Biochemist: The target is a DUF1905 domain-containing protein from Actinomycetes.

Target sequence: MPFHATLVRRPGPGGWVFAPVPGSHAPEVAGPFGRVPVTATVDGHTWATSVWRDREAGWLLPVPARVRRGKDDGDTVIAEVAVDPGRL

Starting antibody Fv: VH: EVQLVQSGAEVKKPGSSVKVSCKASGGSFSEHIISWVRQAPGQGLEWMGGILSILDKINYAQKFQGRVTITADESTSTAYMELSSLRSEDTAVYYCARLWANDFYLDIWGQGTLVTVSS VL: NFMLTQPHSVSESPGKTVTISCTRSSGSIGSGFVYWYQQRPGSAPTTVIYRNTNRPSGVPDRFSGSIDSSSNSASLTISGLKTEDEADYYCQSGDNSRNIAVFGGGTKLTVL

Structure prediction before any mutation:
Amino acid sequence: MPFHATLVRRPGPGGWVFAPVPGSHAPEVAGPFGRVPVTATVDGHTWATSVWRDREAGWLLPVPARVRRGKDDGDTVIAEVAVDPGRL
Amino acid sequence: EVQLVQSGAEVKKPGSSVKVSCKASGGSFSEHIISWVRQAPGQGLEWMGGILSILDKINYAQKFQGRVTITADESTSTAYMELSSLRSEDTAVYYCARLWANDFYLDIWGQGTLVTVSS
Amino acid sequence: NFMLTQPHSVSESPGKTVTISCTRSSGSIGSGFVYWYQQRPGSAPTTVIYRNTNRPSGVPDRFSGSIDSSSNSASLTISGLKTEDEADYYCQSGDNSRNIAVFGGGTKLTVL
Repeated sequence: MPFHATLVRRPGPGGWVFAPVPGSHAPEVAGPFGRVPVTATVDGHTWATSVWRDREAGWLLPVPARVRRGKDDGDTVIAEVAVDPGRL
Repeated sequence: EVQLVQSGAEVKKPGSSVKVSCKASGGSFSEHIISWVRQAPGQGLEWMGGILSILDKINYAQKFQGRVTITADESTSTAYMELSSLRSEDTAVYYCARLWANDFYLDIWGQGTLVTVSS
Repeated sequence: NFMLTQPHSVSESPGKTVTISCTRSSGSIGSGFVYWYQQRPGSAPTTVIYRNTNRPSGVPDRFSGSIDSSSNSASLTISGLKTEDEADYYCQSGDNSRNIAVFGGGTKLTVL
């Protein structure tokens, strides 16, 4: 199920940009370091990646610059995540 | 295709520190979970800790808490393990390895770095 | 907290079959995947079995892995033993509650 997310650039190495994933659209269980492999779709672009469970920020989908196509912190995207059982 | 290449062997005195590097190639570095495993001569493998640089998350095995520091430099795709207050029993081969998938599979290993602690 | 226990050593003649056990001390062996690594002297470990039973590309089919819930153990079986199989073998699993990797103590395989 797709969801709207407001992109957030987090401090830290590389200045990564994330789409927060609502709990209703997130995996139920996290793997090592909070990782779950997913197939993600953002604004019609689909690729293999992971979502990460952060204790304070919740579930985070990293959105690479090549996918964002100029969108950045504060911009809204339409996202969808599906757990990738072949990469578990 | 990811490869892990480690820095060369080191000889250290007791009480000093050592910092071993692990350079990743062939993939996105910041999304890798890089672990450190050591092996003393004639002994088994012992997991020391790991880092996820995209979120700056680090986890240490309890035995090494307080003496080991694991860091990463995304600009050079390099992870580091620093062990302080070295003792003779820290003489070992130190490996970096990639932790893959949702389990604790160490699927790609560096070549190892021998650290010798002697007076 | 759990441990993985392996025999210190095993030996067998060329052409025969050997099984190396890996017994989990607490919690179910089936609660995670088991991995098997081969290590020759002076070399980094390499995977011979991943996710309990699977062989990576390039690993001979005489290597097999299994799980036995009744003894709470995993096993690595090597059939048709060759002298080149002489190495140390480690089982490994993850502890999700502590977010760490747990290794067995290692088994030295001697091919006589």

Structural biologist: All the structures and binding outcomes here are computed predictions, not measurements.

Biochemist: Numbering each chain sequentially, the first step makes heavy-chain S30Y and W100Q. What happens?

Structural biologist: S30 rests on target W16, and W100 grazes target R35 and R87. Predicted affinity is about the same, so the start remains the running best. Y30 still meets W16, finding no extra partner for its ring, and Q100 makes no lasting contact.

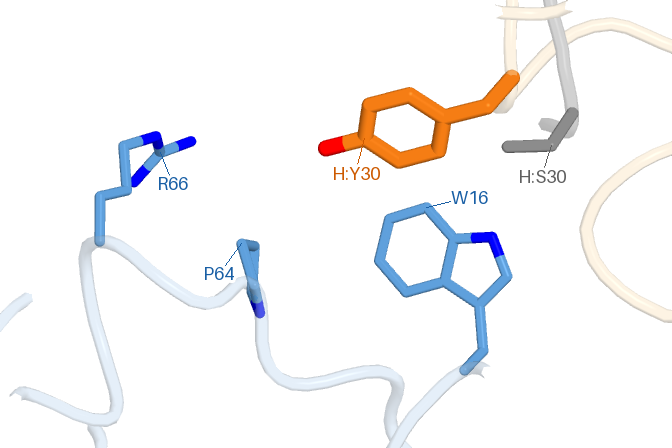
Heavy-chain S30Y near target W16, P64 and R66, with the old side chain gray, the new one orange and target residues blue. Here and below, any dashes link polar atoms that lie close in one sampled model; the discussion ignores those that don't recur across predictions.

Biochemist: What about heavy-chain N102Q with light-chain N99D?

Structural biologist: N102 lies against target P37 and L88, while N99 hydrogen-bonds to the backbone of target F33. The pair scores level with the start and is set aside. D99 keeps that bond and adds packing against F33, but Q102 only brushes the target, so a gain and a loss may cancel.

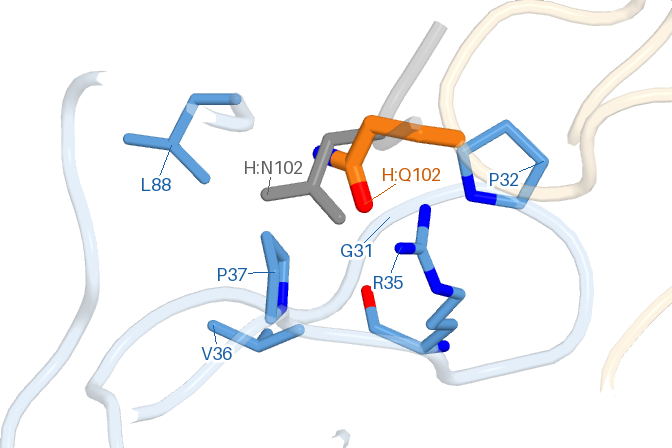
Heavy-chain N102Q near target R35, P37 and L88.

Biochemist: And heavy-chain A101D with F104W, both in CDR-H3?

Structural biologist: A101 skims target P32, R35, R87 and L88, and F104 sits on target P32. Predicted affinity rises, making this the running best. D101 forms salt bridges with both arginines and a backbone hydrogen bond to R35, while W104 covers target F33 as well as P32. Heavy-chain N102 also gains bonds to the target backbone. Charge pairing and a broader ring are both plausible causes, but their effects aren't separated.

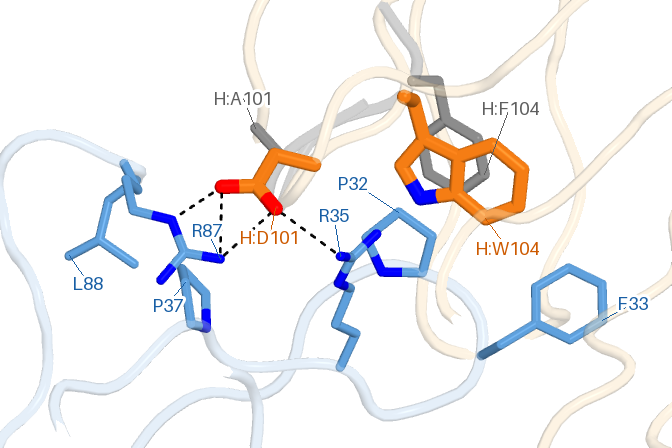
Heavy-chain A101D and F104W with target P32, F33, R35 and R87.

Biochemist: From there, what do heavy-chain N102D and Y105W do?

Structural biologist: N102 touches target P37 and bonds to the backbone of target R87 and L88; Y105 has no regular partner. Predicted binding hardly changes, and neither is kept. Neither new side chain holds a contact, which suggests the bonds from N102 are dispensable.

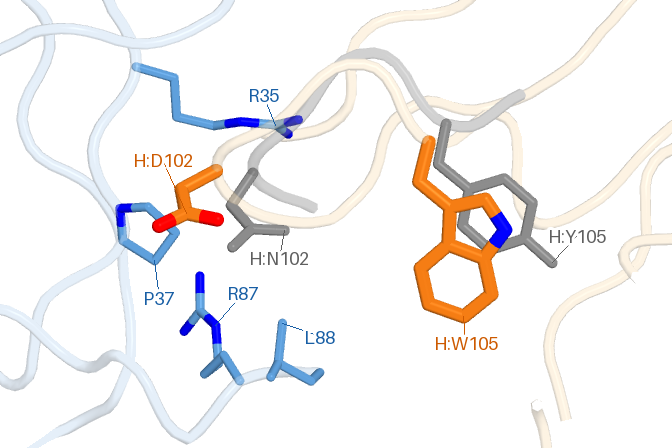
Heavy-chain N102D and Y105W with target P37, R87 and L88.

Biochemist: How about heavy-chain E31Y and I33F in CDR-H1?

Structural biologist: E31 hydrogen-bonds to target T49, and I33 leans on target P32 and F33. The variant scores alongside the running best, which stays. Y31 keeps the T49 bond and reaches target W16, R35, W52 and P62, but the new phenylalanine loses P32. Contacts slip elsewhere too, perhaps offsetting the tyrosine's wider reach.

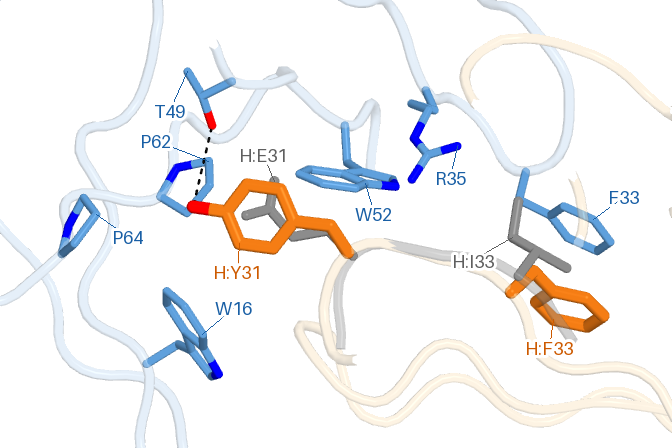
Heavy-chain E31Y and I33F with target W16, F33, T49 and W52.

Biochemist: Suppose heavy-chain E31W comes with light-chain N99L.

Structural biologist: E31 has its bond to target T49, and N99 both touches target F33 and bonds to its backbone. This is expected to be a weaker binder, so it is dropped. W31 lies against target W16, T49 and P62 and bonds through its backbone to target R35, while the leucine still touches F33. Both original hydrogen bonds disappear, and either loss could be responsible.

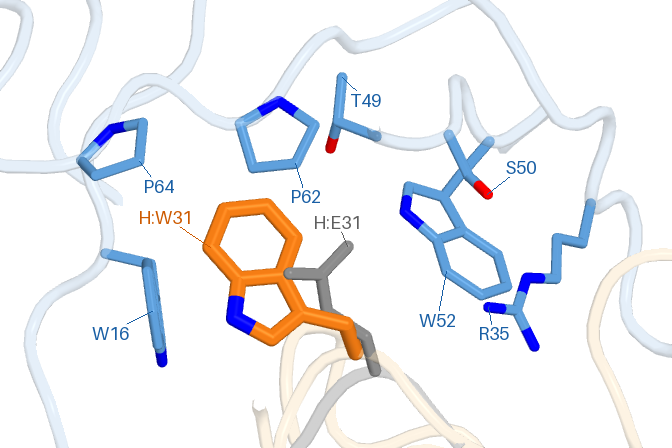
Heavy-chain E31W near target W16, R35, T49 and P62.

Biochemist: What comes of heavy-chain N59W and D101W?

Structural biologist: N59 contacts target F33, and D101 pairs with target R35 and R87. Predicted affinity holds steady, and the running best stands. W59 stays on F33, while W101 keeps the backbone bond to R35 and lies against both arginines. Aromatic rings can interact favorably with arginine, which may make up for the missing salt bridges.

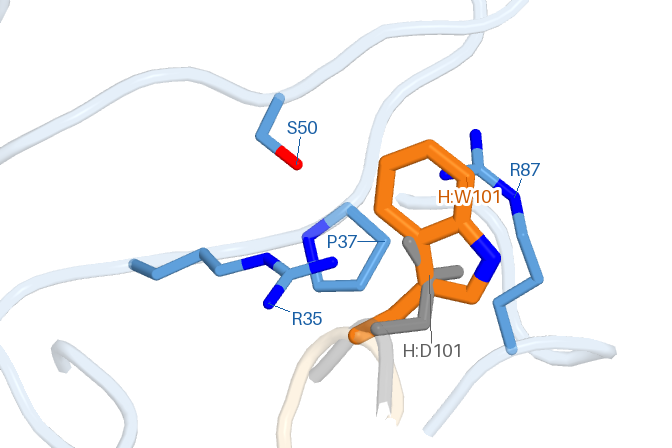
Heavy-chain D101W with target R35, P37 and R87.

Biochemist: And heavy-chain L52F with light-chain N99M?

Structural biologist: L52, in CDR-H2, nestles against target F33 and W52, and N99 bonds to the backbone of that F33. Predicted affinity falls sharply, and both are discarded. The modelled complex is too uncertain to read contacts from. Crowding by phenylalanine or loss of the asparagine's bond are only possibilities.

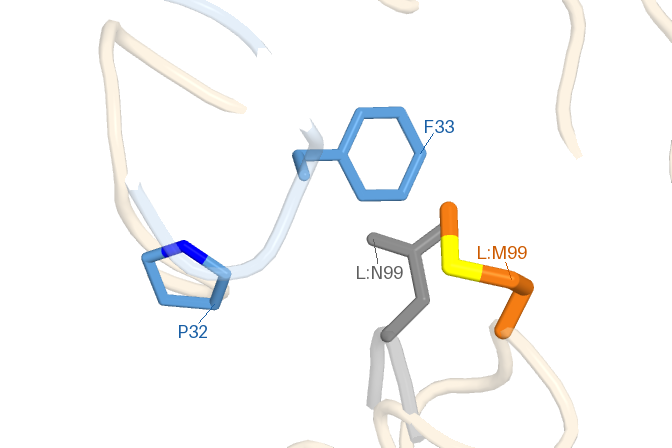
Light-chain N99M with target P32 and F33.

Biochemist: What about changing the charge with heavy-chain K57T and D103N?

Structural biologist: K57 forms a salt bridge with target D54, while D103 just reaches target P32. Predicted binding is much the same, so neither carries forward. T57 only grazes target F33, and N103 bonds to the backbone of target L88 as heavy-chain N102 lets go of it. The salt bridge appears to matter little.

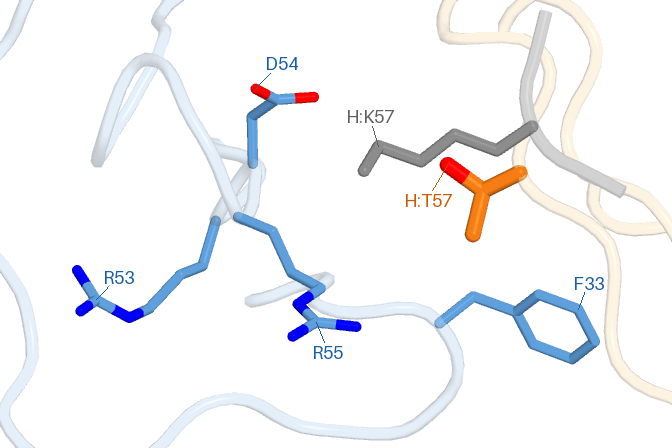
Heavy-chain K57T near target F33, R53 and D54.

Biochemist: How does heavy-chain I54F fare alone?

Structural biologist: I54 sits in a hydrophobic patch formed by target W16, F18 and P62. The substitution leaves predicted affinity about where it was and isn't adopted. F54 keeps W16 and P62 but trades F18 for target W52, so the ring seems to shift the packing without improving it.

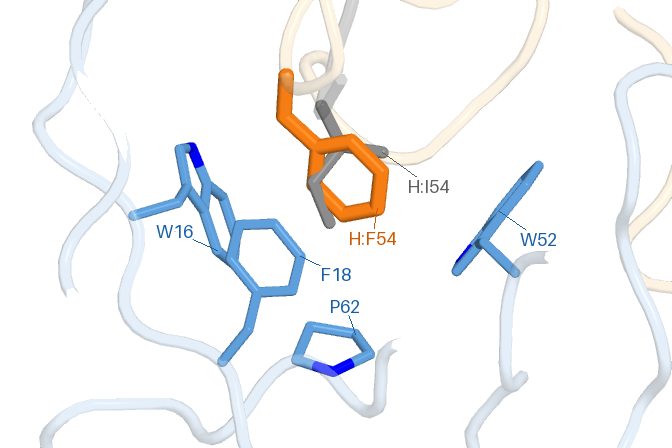
Heavy-chain I54F with target W16, F18, W52 and P62.

Biochemist: The next step pairs heavy-chain S30A with light-chain N99D. How does it compare?

Structural biologist: S30 touches target W16, and N99 has its packing and backbone bond at target F33. The pair is predicted to strengthen binding and joins the running best. Both new residues keep those contacts, so the reason isn't evident. Alanine may suit the tryptophan surface better, and N99D brings no net gain in its earlier pairing, but neither is isolated. Heavy-chain K57 meanwhile leaves target D54 for F33.

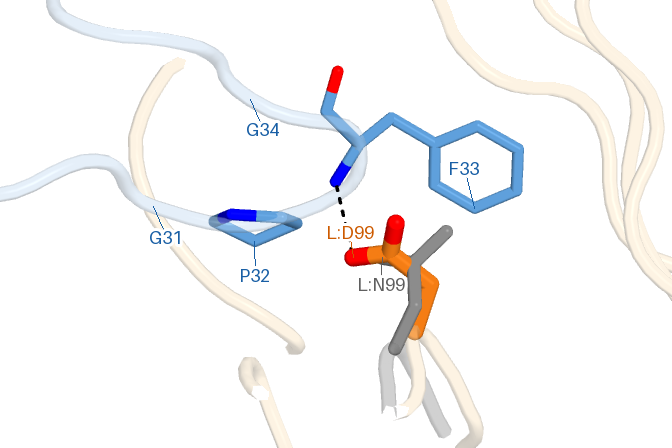
Light-chain N99D beside target P32, F33 and G34.

Biochemist: On that background, what of heavy-chain K57F and W104L?

Structural biologist: K57 now rests on target F33, and W104 spans target P32 and F33. Predicted affinity is lower, so both revert. F57 still meets F33, but L104 reaches only P32, and heavy-chain I33 and L99 lose that proline. Thinner coverage of this target loop is a likely cause, though F57 may contribute.

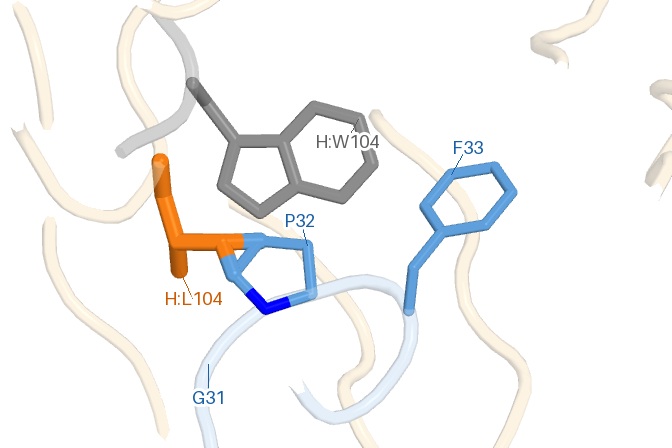
Heavy-chain W104L with target G31, P32 and F33.

Biochemist: And heavy-chain L52F together with L55Y?

Structural biologist: L52 contacts target F33 and W52, and L55 contacts target R10, F18 and W52. This scores far below the running best and is dropped. F52 exchanges W52 for target R35, and Y55 loses R10. Both variants containing L52F fare badly, suggesting the ring fits poorly there, although each includes another substitution.

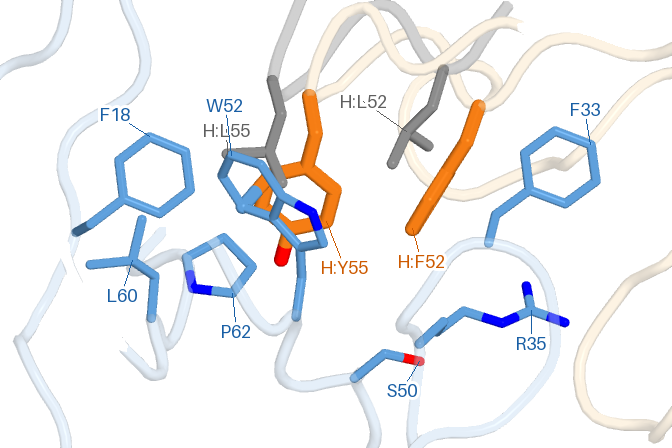
Heavy-chain L52F and L55Y with target F18, F33, R35 and W52.

Biochemist: What does heavy-chain I54L do by itself?

Structural biologist: In the running best, I54 touches target W16, F18, W52 and P62. The leucine version is expected to be a stronger binder and is carried forward. Its partners are identical, so contacts alone don't explain the gain. Moving the side chain's branch farther from the backbone may let it settle better among the rings.

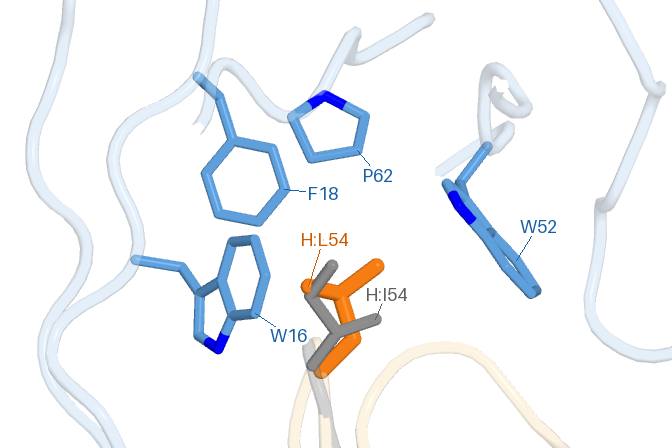
Heavy-chain I54L among target W16, F18, W52 and P62.

Biochemist: How about light-chain R51Y, in CDR-L2?

Structural biologist: R51 lies against target L88 and hydrogen-bonds to its backbone. Predicted affinity is essentially unchanged, and arginine stays. Y51 has no persistent contact, so that attachment to the target's tail probably contributes little, or new heavy-chain bonds to target R35 and R53 compensate.

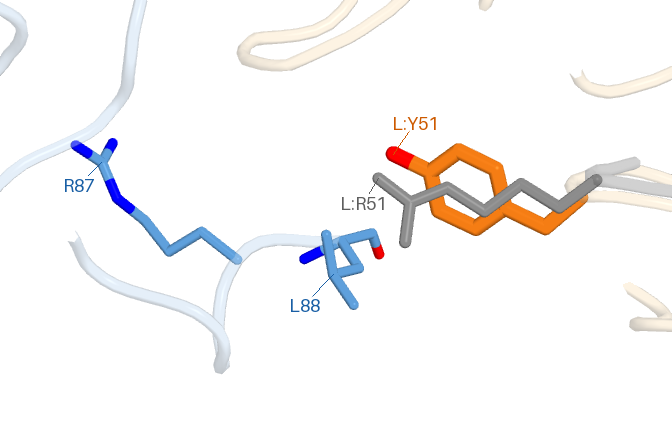
Light-chain R51Y near target R87 and L88.

Biochemist: And heavy-chain S53I?

Structural biologist: S53 makes no sustained contact with the target. The substitution is predicted to weaken binding, so serine remains. I53 finds no partner either, while heavy-chain K57 and light-chain D99 lose their packing on target F33. The effect looks indirect: a bulky, branched residue may disturb CDR-H2 between its contacting leucines.

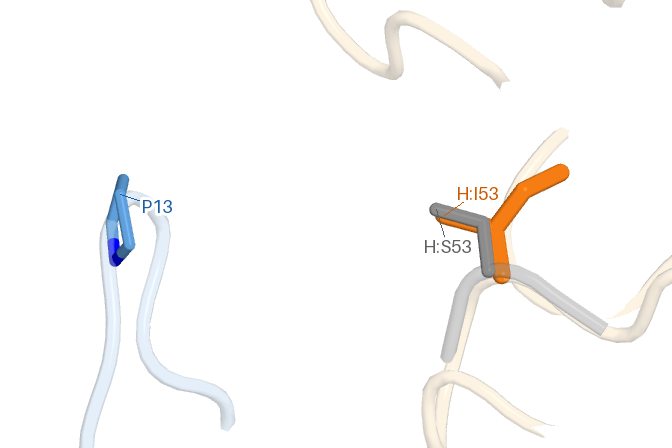
Heavy-chain S53I with target P13.

Biochemist: What follows from heavy-chain L54S and D56S?

Structural biologist: L54 occupies the patch of target W16, F18, W52 and P62, whereas D56 has no stable partner. Predicted affinity is far lower, and the running best is retained. No reliable binding arrangement emerges, so the new contacts are unknown. Replacing leucine with a small polar residue at that hydrophobic patch is the likelier cause.

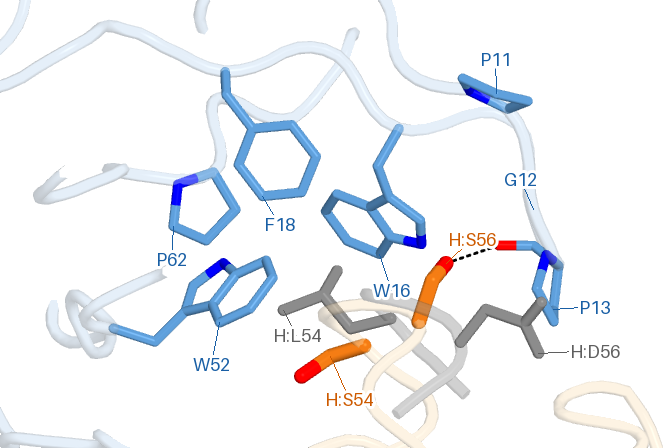
Heavy-chain L54S and D56S with target P13, W16, F18 and W52.

Biochemist: What about heavy-chain W100G and D103G?

Structural biologist: W100 only skims target R35, and D103 does the same with target P32. Predicted affinity rises greatly, and this becomes the running best. The G100 backbone bonds to R35 as heavy-chain E31 and D101 give up their backbone bonds to it. G103 bonds backbone to backbone with target R87, and the light chain gains contacts with target P85 and L88. Glycine's small size and flexibility may let CDR-H3 fit closer, though the credit belongs to the pair.

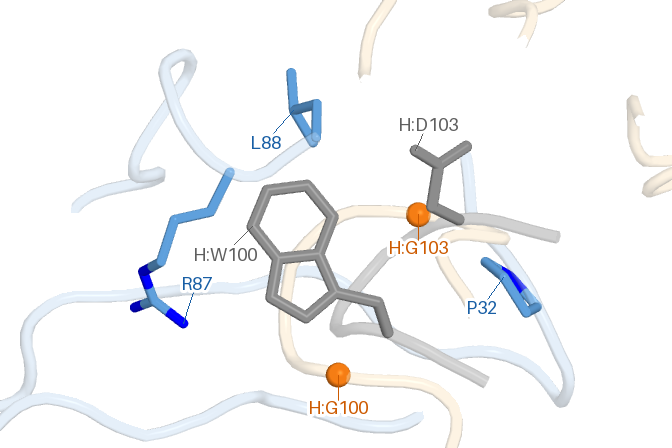
Heavy-chain W100G and D103G with target P32, R87 and L88.

Biochemist: Which design is best overall?

Structural biologist: That one, with predicted affinity far higher than the start's. It carries heavy-chain S30A, I54L, W100G, A101D, D103G and F104W, plus light-chain N99D.

Its sequence: VH: EVQLVQSGAEVKKPGSSVKVSCKASGGSFAEHIISWVRQAPGQGLEWMGGILSLLDKINYAQKFQGRVTITADESTSTAYMELSSLRSEDTAVYYCARLGDNGWYLDIWGQGTLVTVSS VL: NFMLTQPHSVSESPGKTVTISCTRSSGSIGSGFVYWYQQRPGSAPTTVIYRNTNRPSGVPDRFSGSIDSSSNSASLTISGLKTEDEADYYCQSGDNSRDIAVFGGGTKLTVL

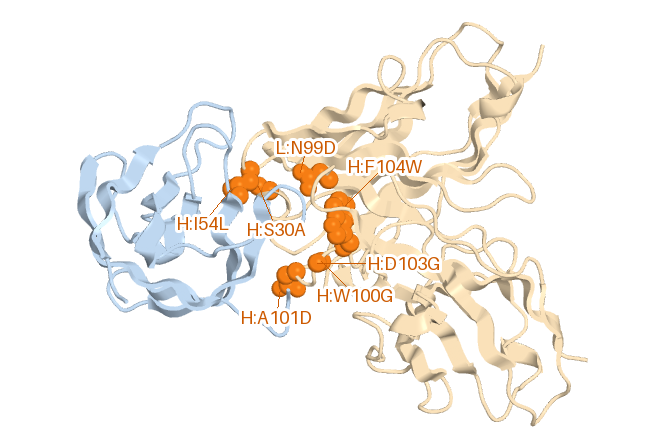
The final complex, with the target pale blue, the binder pale orange and side chains that differ from the start as orange spheres.

Biochemist: So what does this target want from a binder?

Structural biologist: At the hydrophobic patch of target W16, F18, W52 and P62, the predictions favor leucines at heavy-chain 52, 54 and 55, with a small residue at 53 and alanine at 30. The evidence is clearest at 54, where leucine alone scores above isoleucine.

At target P32 and F33, they favor the broad ring of heavy-chain W104, supported by heavy-chain I33, and a side chain at light-chain 99, such as aspartate, that can hydrogen-bond to the target backbone. Near target R35 and R87, they favor heavy-chain glycines at 100 and 103 making backbone bonds, with heavy-chain D101 pairing with R87, although tryptophan at 101 is tolerated in one variant.

They argue against isoleucine at heavy-chain 53. Less certainly, because the substitutions come in pairs, they disfavor phenylalanine at heavy-chain 52, serine at 54, leucine at 104, and hydrophobic replacements at light-chain 99. Adding aromatic bulk seldom raises predicted affinity here; a close fit seems to count for more.